# Substitutions in a nanobody against a Fido domain protein

A glutamate sits on one of the target's helices, offering a negative charge amid nearby leucine, valine and serine side chains. The target is a Fido domain-containing protein from the Terrabacteria group, possibly just one domain of it, and the binder is a 124-residue nanobody.

Target sequence: MIRYLTLSEVIDLHRQIIEQSGGISGVRDLGLLESAVSQPKMIFGGEDLYPEVTDKAATLGFSLIKNHPFVDGNVLNTQLWKFF

Starting nanobody: QVKLEESGGGLVQAGGSLRLSCAASERIPNAEGMAWFRQAPGAEREFVAVILVKYDMAYYADSVKGRFTISRDNAKVTVYLQMNNLKREDTAVYFCAVGLRLSKIRNPNNYDYWGQGTQVTVSS

All structures and binding effects here are computed, with none measured. Numbering runs sequentially along each chain, without an antibody scheme.

That glutamate is target E34, which initially meets the binder's CDR3, while CDR2 lies against target I11, D12, R15 and L30. Every substitution is in the binder and is made on the running best, beginning with the starting nanobody.

## 1. I105Q/R106H

The I105Q/R106H variant shows greatly reduced predicted binding. In CDR3, I105 rests against target L30 and R106 forms a salt bridge with target E34. Glutamine is more polar than isoleucine, and histidine is shorter than arginine and mostly neutral, so both contacts could suffer. The variant has no reliable modelled placement to check this against.

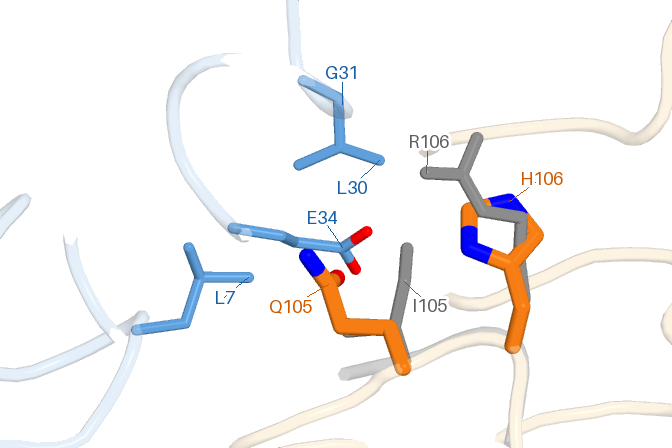
I105Q/R106H laid onto the earlier pose near target L30 and E34, with old side chains gray, new ones orange and target residues blue. Each close-up shows one of several predicted models, with close polar atoms joined by dashes; a bond that most other predictions lack is treated as absent in the text.

## 2. Y59V/S103Q/R106L

With Y59V/S103Q/R106L, the complex is predicted to form far less readily. The substitutions shrink the CDR2 side chain touching target L30, lengthen the CDR3 serine that hydrogen-bonds to target K41, and remove the charge facing target E34. The pose becomes uncertain, and any of them could be responsible.

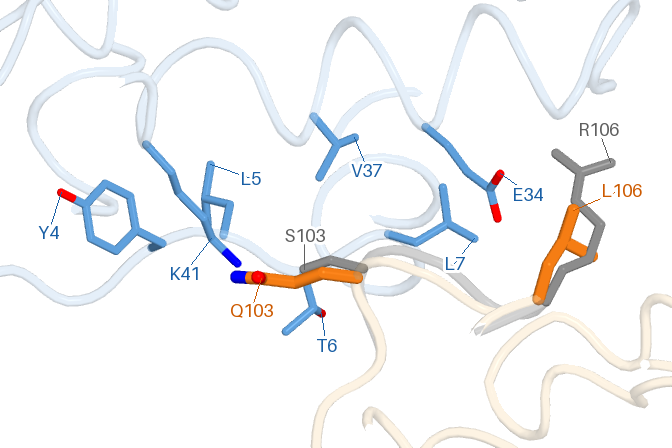
S103Q and R106L overlaid on the earlier pose, with target E34, V37 and K41.

## 3. K104D/R106S

Under K104D/R106S, the interface is expected to become much weaker. Binder K104 only grazes target E34 and S38, but together these substitutions replace two positive charges near E34 with an acid and a small neutral group. Repulsion and a lost salt bridge could explain why no dependable pose emerges.

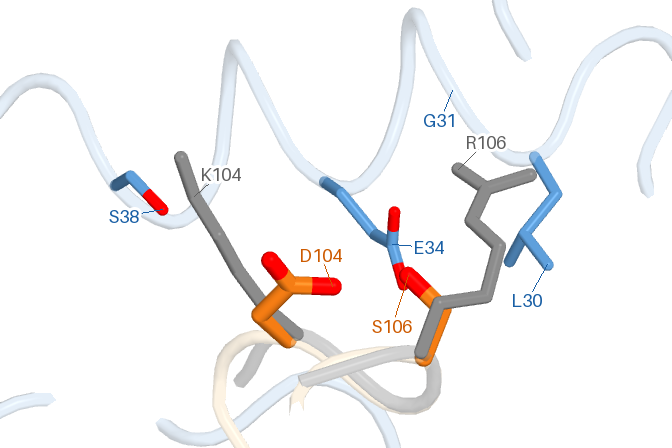
K104D/R106S superimposed on the earlier pose beside target E34 and S38.

## 4. E32Q/S103K

Judged against the running best, the E32Q/S103K variant's predicted hold is far looser. E32 in CDR1 hydrogen-bonds to target T6 and touches S8, though it also lies near the like-charged target E9. Glutamine should ease that repulsion, but lysine at 103 brings a positive charge toward target K41. With the placement unresolved, their effects cannot be separated.

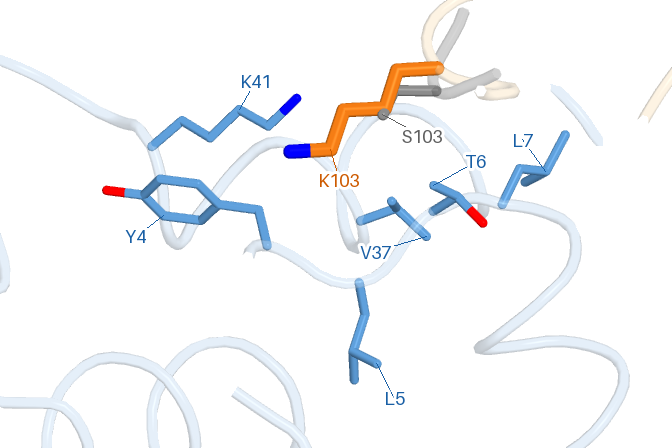
S103K set onto the earlier pose near target V37 and K41.

## 5. G33L/N107R

The G33L/N107R variant shows much poorer computed binding. Neither G33 in CDR1 nor N107 in CDR3 touches the target consistently, so contacts do not explain the loss of a credible pose. Larger side chains might disturb the loops' own shapes.

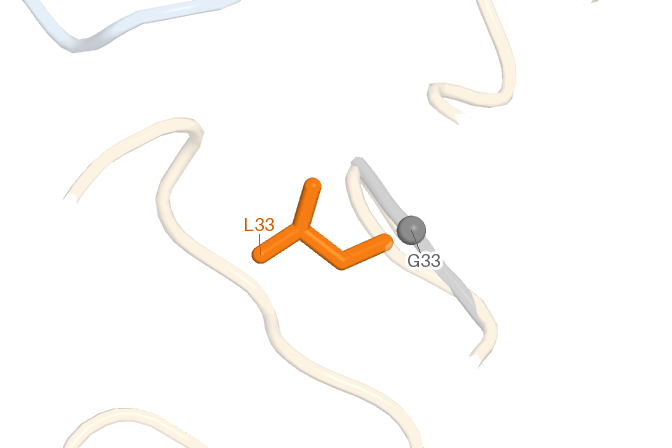
G33L laid onto the earlier pose, with no target residue close enough to be drawn.

## 6. E32Y/R106L

With E32Y/R106L, the complex is expected to form much less readily, and its arrangement is uncertain. Tyrosine puts a bulky ring where binder E32 fits against target T6 and S8, while leucine cannot form a salt bridge with target E34. Loss of R106 is a recurring suspect, though always alongside other changes.

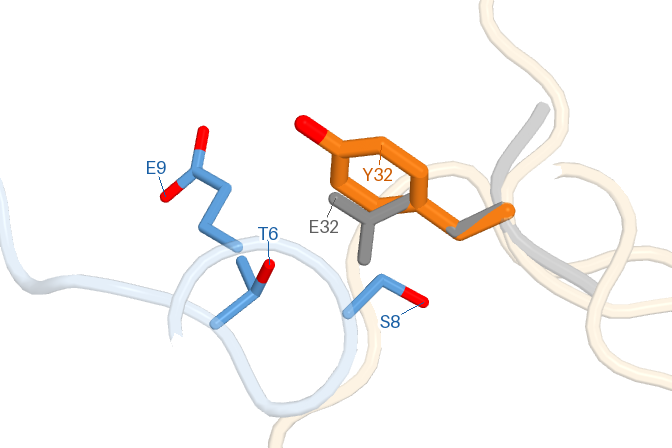
E32Y overlaid on the earlier pose beside target T6, S8 and E9.

## 7. R101W/K104L

Under R101W/K104L, the predicted interface becomes far weaker. R101 in CDR3 forms a salt bridge with target E9, hydrogen-bonds to the Y4 backbone and lies against T6, despite the nearby positive R3. Tryptophan lacks its charge and flexibility, and leucine removes another charge near target E34. No trustworthy pose results, and R101 seems the likelier loss because it has more to give up.

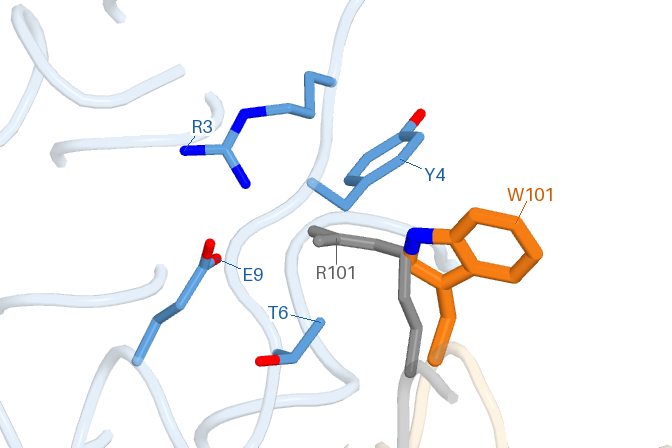
R101W with target R3, Y4, T6 and E9.

## 8. M57L/S103I

Compared with the running best, the M57L/S103I variant's modelled hold is firmer. Position 103 gives up its hydrogen bond to target K41, and isoleucine instead nestles against target L5, T6, V37, S38 and K41. In CDR2, position 57 shifts from target I11 to V27. Binder L52, Y59 and K104 also pick up contacts with target L30, G31 and S38, respectively.

Filling a partly nonpolar patch plausibly outweighs the lost hydrogen bond, though both substitutions may contribute. This becomes the running best.

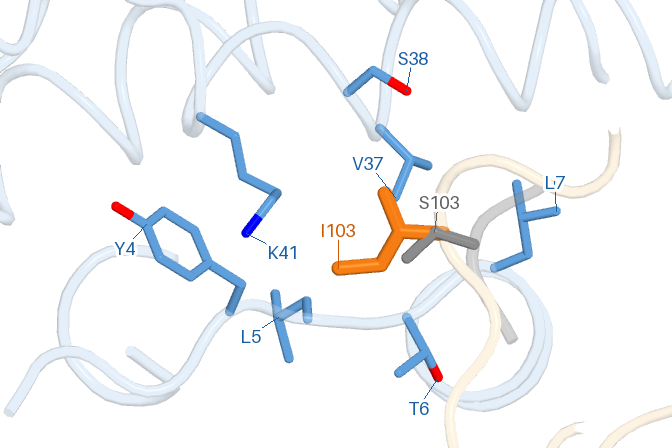
S103I among target L5, T6, V37, S38 and K41.

## 9. Y59F/L102F/I105V

The Y59F/L102F/I105V variant shows improved predicted binding. Without the hydroxyl, F59 touches target V27 and L30 instead of L30 and G31, a suitably nonpolar setting. F102 keeps the backbone-to-backbone hydrogen bond with target L7. The smaller V105 loses its packing against target E34 but retains its backbone hydrogen bond there and its contacts with L7 and L30.

Nearby, binder L57 returns from target V27 to I11, and binder I103 and K104 settle against E34. Binder L52 and Y55 lose touch with target L30 and I11, respectively. No single substitution can be credited, and all three carry forward.

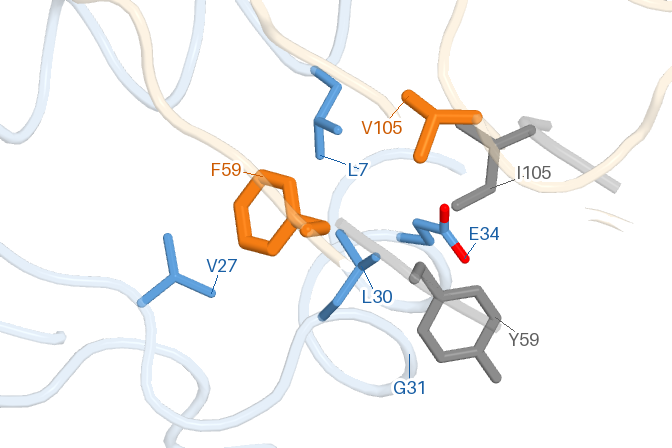
Y59F and I105V with target L7, V27, L30 and E34.

## 10. Y55F/R101L

With Y55F/R101L, the complex is predicted to form far less readily. Y55 in CDR2 lies against target D12 and R15 and hydrogen-bonds to D12. Phenylalanine keeps the ring but lacks the hydroxyl, while leucine cannot reproduce R101's salt bridge to target E9. Stripping polar partners from these acids may be why the pose is no longer well defined.

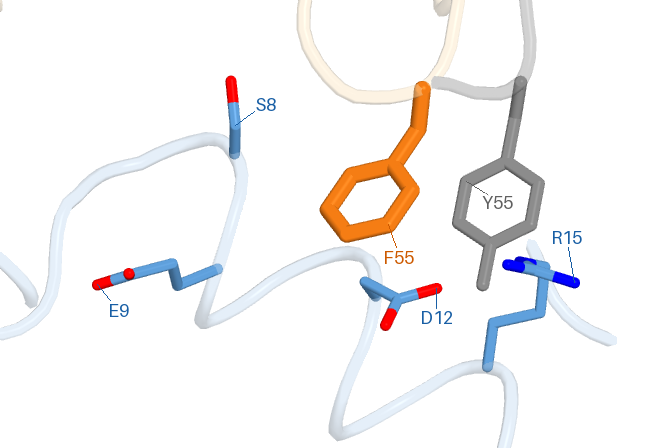
Y55F beside target D12 and R15.

## 11. I103S/V105I

Under I103S/V105I, which restores two starting residues, the interface is expected to become weaker. I105 makes the same contacts as V105. S103 still touches target V37 and gains a hydrogen bond to S38, but loses isoleucine's contacts with T6 and E34. This suggests that nonpolar bulk at 103 is worth more than a hydrogen bond, although position 105 changes too.

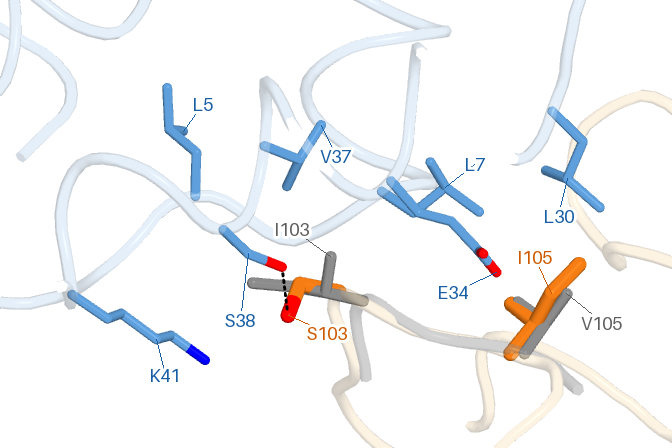
I103S/V105I with target L30, E34, V37 and S38.

## 12. L52Q/I103N

Against the running best, the L52Q/I103N variant's predicted hold is much looser. L52 in CDR2 only skims target L7, S8 and I11, whereas I103 sits against target T6, E34 and V37. Both become polar amides, which could be costly to bury, and the binder's placement becomes doubtful.

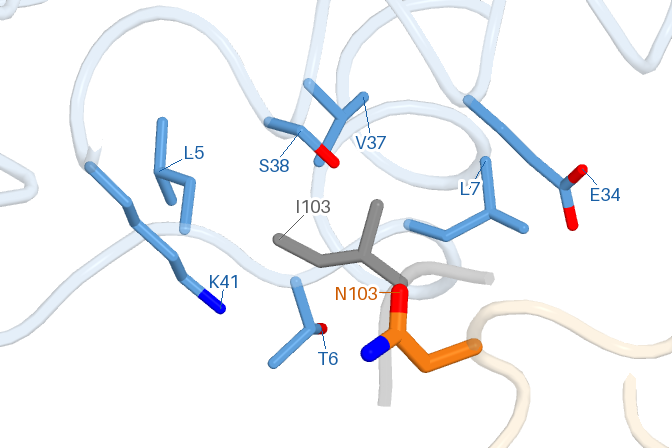
I103N near target T6, E34 and V37.

## 13. L57R/F102V/I103L

The L57R/F102V/I103L variant shows sharply reduced computed binding, with no convincing pose. Arginine brings a charge to the contact with nonpolar target I11. Valine at 102 branches next to the backbone that bonds to target L7, and leucine at 103 changes the shape presented to target V37. Leucine alone may or may not be tolerated there.

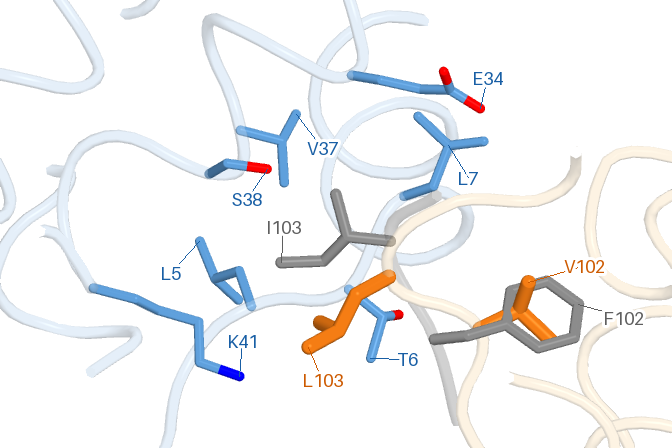
F102V and I103L placed on the earlier pose near target L7, E34 and V37.

## 14. F59V/R106Q

With F59V/R106Q, the complex is expected to form much less readily. Valine has less reach than the ring spanning target V27 and L30. Binder R106 now touches L30 as well as pairing with target E34, and glutamine cannot supply its charge. Either change could account for the unsettled pose.

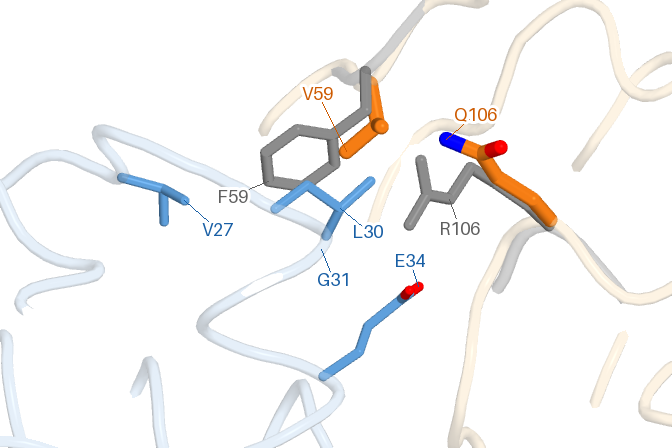
F59V/R106Q superimposed on the earlier pose by target V27, L30 and E34.

## 15. A58E/K104Y

Under A58E/K104Y, the predicted interface becomes stronger. Where K104 touches target E34, Y104 lies against both E34 and S38 and hydrogen-bonds to S38. Binder I103 trades target T6 for S38, while V105 loses its contacts with target L7 and L30.

Position 58 in CDR2 has no consistent target contact before or after. Tyrosine's broad ring and hydroxyl are therefore the likelier explanation, though an indirect effect of E58 remains possible. Both substitutions join the running best.

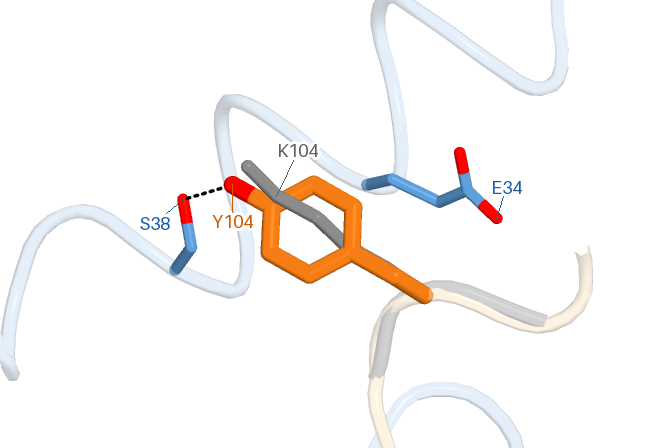
K104Y beside target E34 and S38.

## 16. Y55D/R101Y

Judged against the running best, the Y55D/R101Y variant's modelled hold is far looser. Aspartate removes the ring at 55 and puts a negative charge near target D12, while tyrosine at 101 removes the positive partner of target E9. Both look electrostatically unfavorable, but the pose is too uncertain to confirm this.

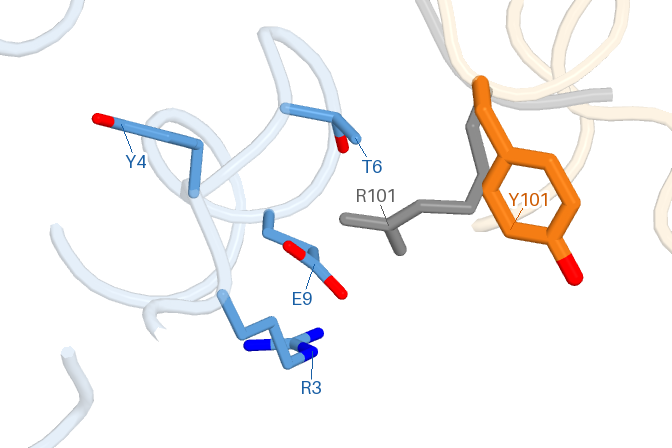
R101Y with target R3, Y4, T6 and E9.

## 17. L52A/V105I

The L52A/V105I variant shows greatly reduced predicted binding and no stable placement. Binder L52 has only glancing target contacts, and V105 engages target E34 through its backbone, so contacts explain little. Earlier designs accommodate I105, which hints that L52 supports the binder's loops, although isoleucine might also fit poorly beside the new Y104.

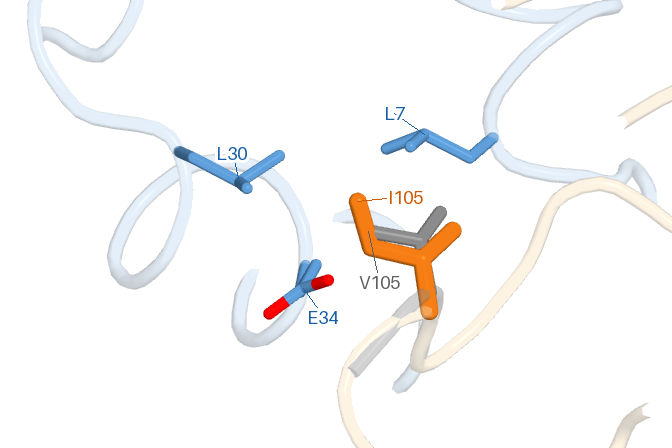
V105I laid onto the earlier pose near target L7, L30 and E34.

## 18. R101N/Y104K/V105L

With R101N/Y104K/V105L, the complex is predicted to form far less readily. Asparagine is too short and neutral to replace R101 at target E9, lysine removes the ring lying against target S38, and leucine changes the bulk beside the backbone bond to target E34. No reliable pose remains. Earlier designs tolerate K104, so that reversion alone is unlikely to explain so large a drop.

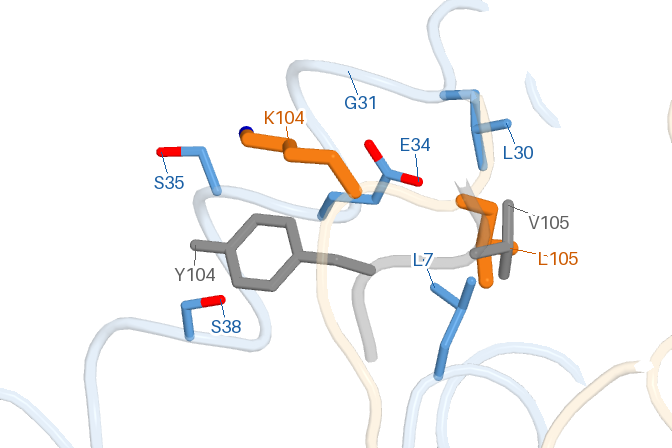
Y104K/V105L with target L30, E34 and S38.

## What this target wants from a binder

The best design is variant 15, carrying M57L/A58E/Y59F/L102F/S103I/K104Y/I105V. Its modelled interface is confident, and its predicted binding is far better than the starting nanobody's.

Final nanobody: QVKLEESGGGLVQAGGSLRLSCAASERIPNAEGMAWFRQAPGAEREFVAVILVKYDLEFYADSVKGRFTISRDNAKVTVYLQMNNLKREDTAVYFCAVGLRFIYVRNPNNYDYWGQGTQVTVSS

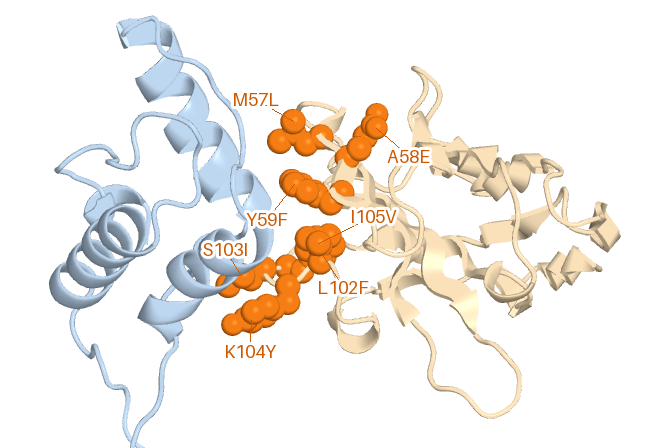
The whole final complex, with the target pale blue, the binder pale orange and side chains that differ from the start as orange spheres.

The predictions favor keeping the binder's polar anchors: R106 for target E34, R101 for target E9 and the Y4 backbone, K54 and Y55 for target D12, and E32 for target T6. Every variant replacing either arginine fares much worse, though always with other substitutions present, and K54 is never varied. Backbone hydrogen bonds from binder 102 and 105 to target L7 and E34 persist through the accepted side-chain changes.

Around these anchors, the predictions favor close-fitting nonpolar and aromatic side chains: isoleucine at 103 against target V37, tyrosine at 104 against target E34 and S38, leucine at 57 against target I11, and phenylalanine at 59 across target V27 and L30. They argue against polar residues at 103, acids facing target D12 or E34, and assuming that binder positions with little target contact, such as 33, 52 and 107, are free to change.